Mutational analysis of a minibinder against the ATP synthase epsilon chain

The target was the ATP synthase epsilon chain: MKRAMAKSFKLEVITPERLFYEGEVEMVIVRTKLGYEGFMADHAWAVKLLDTGILRIKEAGAKDFKIASITGGFIDVADMVVVFTDAAEWPEEIDVERQKRKIKEAEERIKRAKQGTSELQLAQISLNKALNRMKVRSYYENRK

The starting binder had the sequence: MTARELREKVLRAMIVLAKEYPLTDEEVEGLYKWFRKHLKLYTKDEEYFEELKREMFEIAEEYR

All structures and binding changes described here were computed, not measured.

The first candidate combined the binder mutations R12→Q, E29→D and R36→K. R12 had hydrogen-bonded to the backbone of target P16, E29 had rested against target V47 and L49, and R36 had touched target W45 and formed a salt bridge with target D76. The variant was predicted to associate less readily than the starting design, which remained the baseline. It could not be placed reliably on the target, and no single mutation could be blamed.

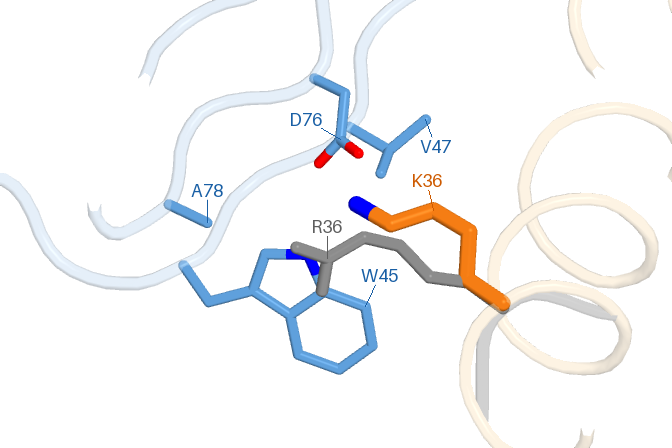
R36→K laid onto the earlier pose near target W45 and D76, with the old side chain gray, the new one orange and target residues blue. Here and below, any dashes link polar atoms that lie close in one sampled model; the description keeps to bonds found in a majority of the models.

D25→N altered an aspartate in the binder's second helix that paired with target K33 and touched target L49. Its predicted effect on binding was detrimental, and it was discarded. No dependable pose emerged, but since asparagine is similar in size, the lost charge was a plausible cause.

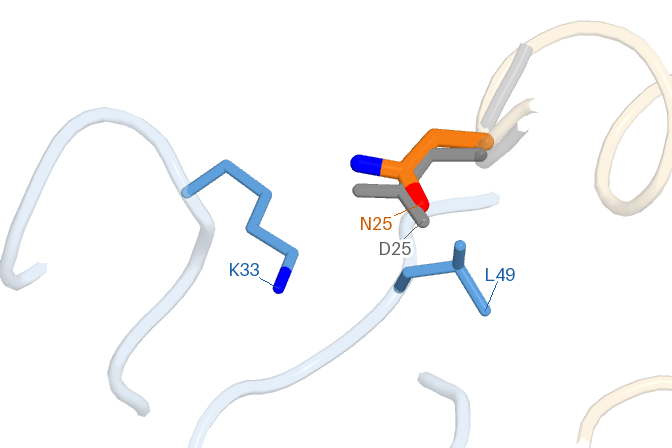
D25→N beside target K33 and L49.

D25→T, E29→Q and R36→W neutralized three second-helix residues that together contacted target K33, W45, V47, L49 and D76. When they were applied, predicted binding went down, and the baseline stood. The binder's placement became uncertain, perhaps because the salt bridges to target K33 and D76 could no longer form.

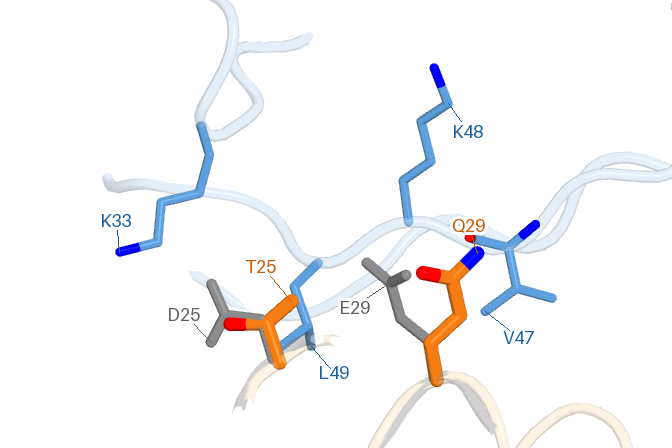
E29→Q and D25→T laid onto the earlier pose near target K33, V47 and L49.

The next candidate carried R4→E, E8→R and K44→Y. In the first helix, R4 had paired with target E12 and E22 and touched target L19, close to the like charge of target K10. E8 had grazed target I14, and the loop residue K44 had no persistent contact. Predicted affinity improved, and this became the baseline. E4 still touched target L19, R8 lay against target I14 and R18, and Y44 stayed off the interface. Better packing at position 8 or reduced repulsion at position 4 may have outweighed the lost salt bridges.

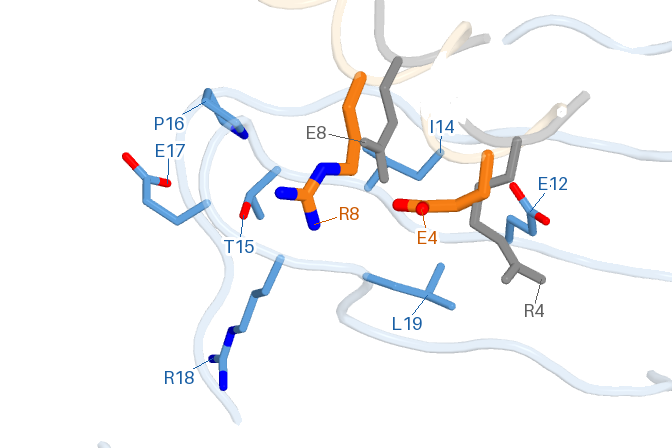
R4→E and E8→R among target E12, I14, R18 and L19.

R7→K, R8→F and R36→K replaced three arginines. R7 had paired with target E12 and lain across target I14, V82 and F84, R8 had touched target I14 and R18, and R36 had paired with target D76. Compared with the baseline, the candidate produced far looser modelled binding and was dropped. It had no reliable pose. Lysine preserves charge but lacks arginine's reach and flat hydrogen-bonding group, although the phenylalanine could equally have been responsible.

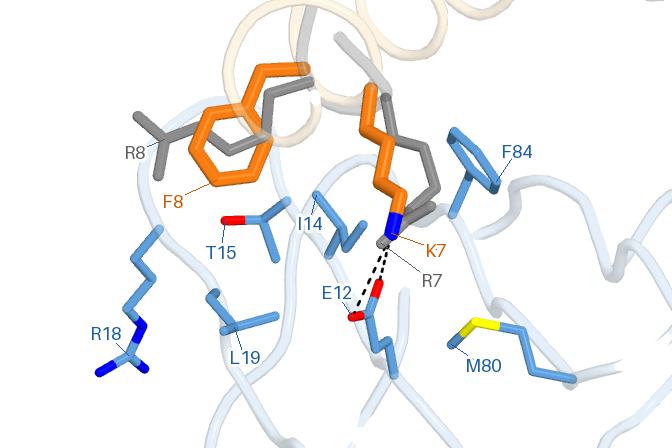
R8→F and R7→K near target E12, I14, R18 and F84.

E4→R and R8→E restored two starting residues, alongside I15→L. The outgoing E4 had touched target L19, R8 target I14 and R18, and I15 target P16 and D86. Predicted binding moved downward, leaving the baseline unchanged. The complex was poorly defined, possibly because the reversions undid the earlier gain.

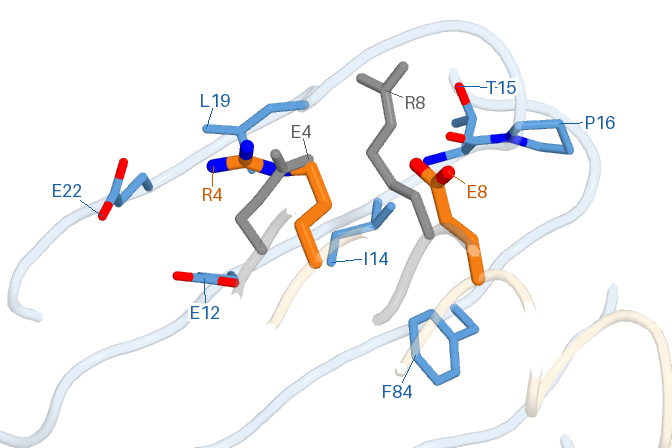
R8→E and E4→R near target E12, I14, L19 and E22.

I15→L was then combined with K19→N and L52→I. Only I15 had made lasting contact, with target P16 and D86. This variant was predicted to associate more readily and became the baseline. L15 touched target D86, while N19 and I52 had no steady partner, so the contacts did not explain the gain. Leucine's greater preference for helices may have contributed.

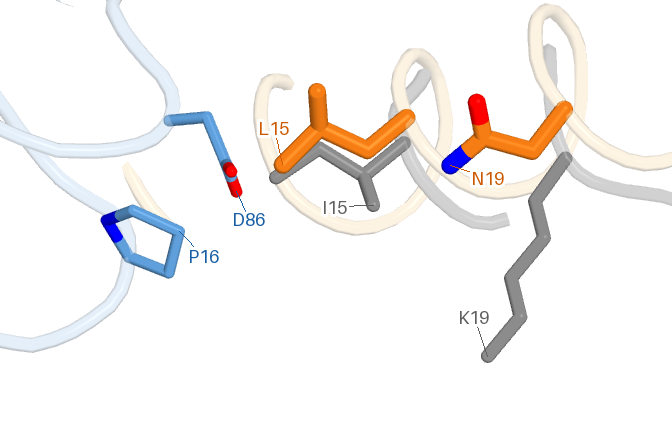
I15→L and K19→N beside target P16 and D86.

D25→F, Y32→R and R36→F changed the second helix. D25 had touched target L49, Y32 had covered target V47 and F74 while hydrogen-bonding to target D76, and R36 had paired with that same aspartate. The computed effect on binding was severely detrimental, and the candidate was rejected. No trustworthy pose remained, plausibly reflecting the combined loss of Y32's ring and the charges at positions 25 and 36.

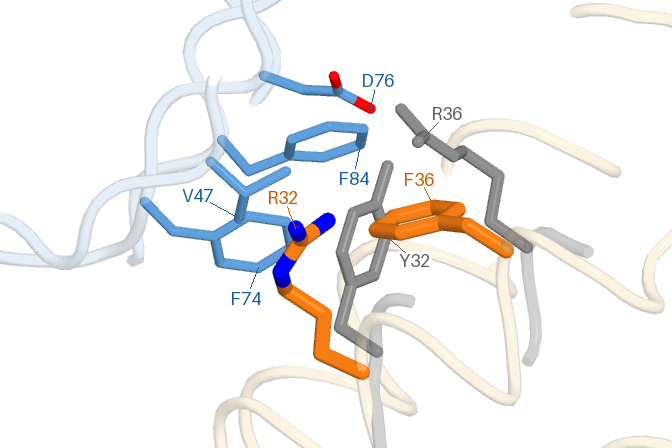
Y32→R and R36→F laid onto the earlier pose near target V47, F74 and D76.

L11→I, K33→M and R36→Y came next. L11 had nestled among target I14, T15, P16 and F84, the binder's K33 had touched target V47, and R36 had paired with target D76. With these applied, predicted binding fell sharply, and the baseline was kept. The binder found no settled position. Tyrosine cannot replace a salt bridge, which offered one explanation, although its effect was not isolated.

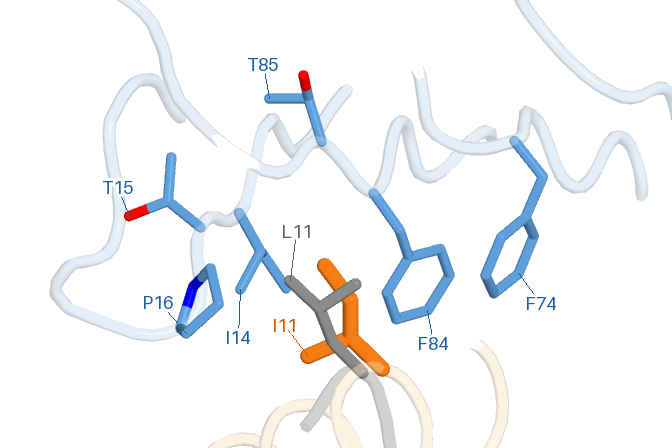
L11→I among target I14, T15, P16 and F84.

D25→E lengthened a side chain that rested on target L49. Predicted affinity was compromised, and aspartate was retained. E25 kept that contact and formed a salt bridge with target K33, but also approached target D51. The extra reach may have brought repulsion that outweighed the attraction.

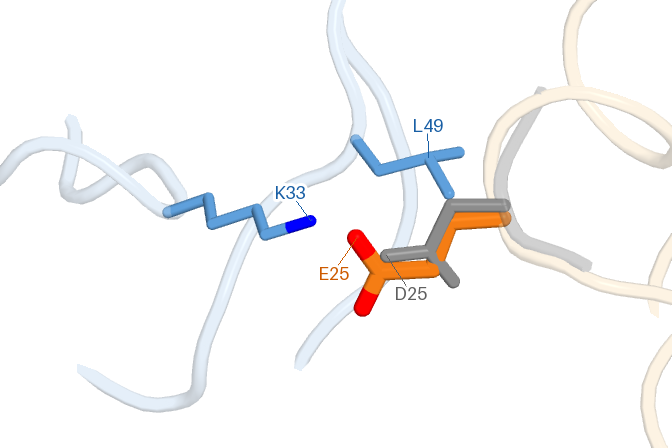
D25→E beside target K33 and L49.

R8→Y, L15→K and D25→Q were tested together. R8 had contacted target I14 and R18, L15 target D86, and D25 target L49. The set produced much looser predicted binding than the baseline and was abandoned. Its contacts could not be assigned, but placing a charge near a largely nonpolar surface, or losing R8 or D25, might each have been costly.

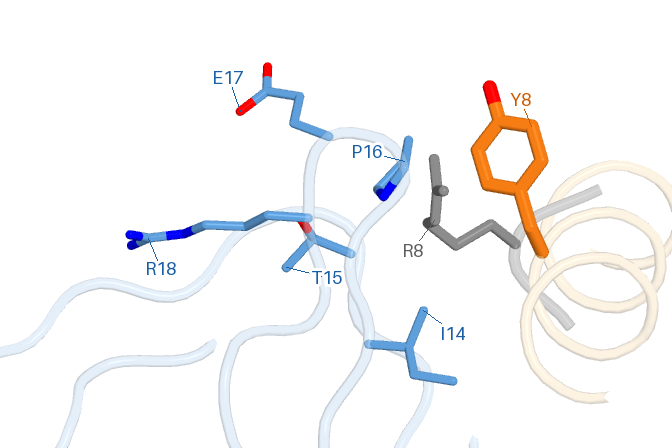
R8→Y near target I14, P16 and R18.

A18→I enlarged a first-helix residue that had no steady target contact. Predicted binding moved upward, and the mutation entered the baseline. I18 lightly brushed target F74, and the binder's V28 now met target L49. The added nonpolar bulk probably helped both helices fit this hydrophobic patch.

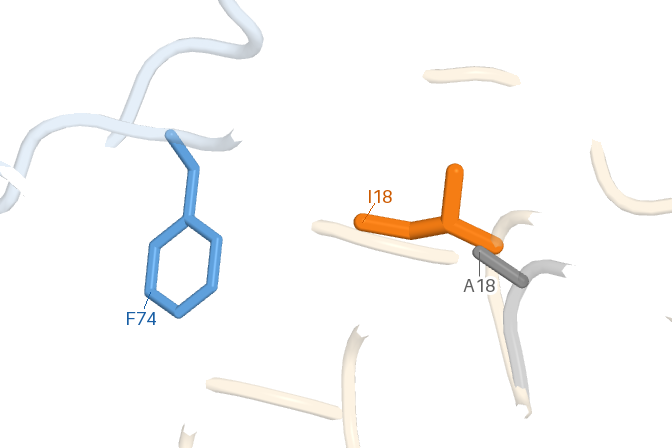
A18→I beside target F74.

The following candidate carried R8→E, R12→M and V28→Y. R8 had lain against target I14, P16 and R18, R12 had hydrogen-bonded to the backbone of target P16, and V28 had touched target L49. It was predicted to associate far less readily and was set aside. Its pose was unresolved, leaving the lost arginine contacts and crowding by tyrosine as possible causes.

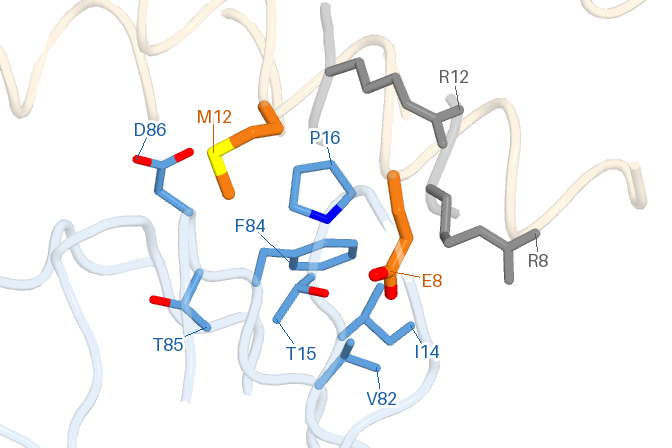
R8→E and R12→M laid onto the earlier pose near target I14, T15 and P16.

D25→N was retested alone on the current baseline, where D25 touched target L49. The predicted effect on binding was strongly detrimental, so D25 stayed. N25 kept the contact, while the binder's L11 lost touch with target T85. These small changes did not explain so large a drop, though longer-range attraction to target K33 may have mattered.

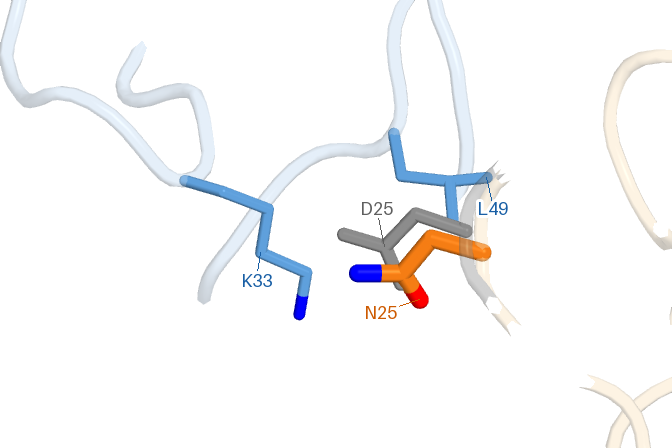
D25→N with target K33 and L49.

E4→Y, L11→G and M56→I were introduced together. E4 had touched target L19, L11 had sat against target I14, T15, P16, F84 and T85, and M56 in the third helix had no lasting contact. With these applied, predicted binding went up, giving a new baseline. Y4 lay on target I14 and L19 and hydrogen-bonded to the latter's backbone, G11 only skimmed target F74 and F84, and I56 stayed off the interface. R7 shifted from target I14 toward target M80 and the like-charged K10. R8 exchanged its contact with target R18 for a backbone hydrogen bond to target P16, against which R12 no longer packed. Removing the leucine may have let the helix settle differently, with tyrosine anchoring its end, but the contributions were not separated.

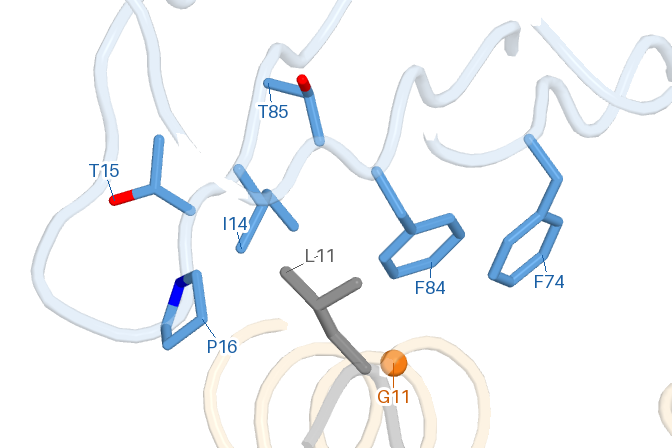
L11→G among target I14, P16, F74 and F84.

G11→L, D25→N and Y48→S followed. G11 had grazed target F74 and F84, D25 now hydrogen-bonded to the backbone of target L49, and Y48 had no steady target contact. Predicted affinity was heavily compromised, and the baseline held. No convincing pose was found. Asparagine had already proved costly at position 25, and the other mutations may have disturbed the fit or the binder's fold.

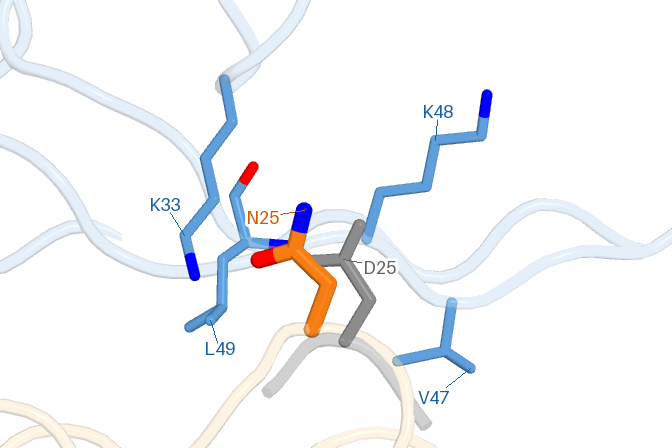
D25→N laid onto the earlier pose near target K33, K48 and L49.

G11→L and D25→N were also combined with E55→Q. Again G11 had skimmed target F74 and F84 and D25 had bonded to the backbone of target L49, while E55 lacked a target partner. Compared with the baseline, modelled binding was far looser, and the candidate was discarded. L11 regained target I14, T15, P16 and F84, N25 touched target L49 without the hydrogen bond, and R7 returned to target I14 as R8 left it. The restored packing apparently did not offset the loss of aspartate, and may itself have been unfavorable.

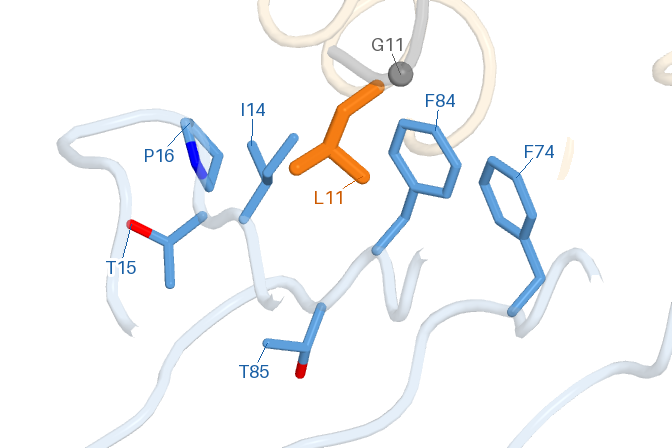
G11→L among target I14, T15, P16 and F84.

The best design overall carried R4→Y, E8→R, L11→G, I15→L, A18→I, K19→N, K44→Y, L52→I and M56→I. It was predicted to bind far better than the starting design, through a confidently modelled interface, and had the sequence: MTAYELRRKVGRAMLVLINEYPLTDEEVEGLYKWFRKHLKLYTYDEEYFEEIKREIFEIAEEYR

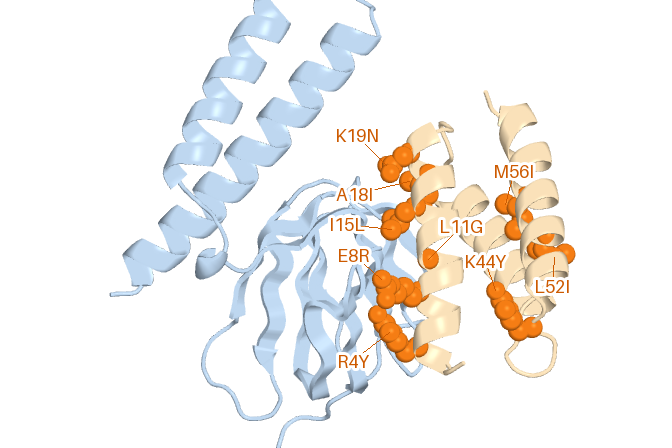
The final complex, with the target pale blue, the binder pale orange and side chains that differ from the start as orange spheres.

Taken together, the predictions favored a binder that laid two helices over the target's exposed hydrophobic strand residues. Nonpolar M14, L15, I18 and V28, with aromatic Y32, covered the patch formed by target L49, F74 and F84, while aromatic Y4 covered target I14 and L19. Polar contacts surrounded this center: arginines at positions 7 and 36 paired with target E12 and D76, those at 8 and 12 bonded to the backbone around target P16, and N19 and Y32 hydrogen-bonded to target D86 and D76, respectively. Glycine suited position 11, at least alongside Y4 and I56.

The clearest preferences, each tested alone, were for isoleucine over alanine at position 18 and for the short, negative aspartate at position 25, where both neutralizing and lengthening the side chain weakened predicted binding. The predictions also disfavored replacing Y32, V28 or the arginines at positions 7, 8, 12 and 36, although that evidence came only from combined mutations.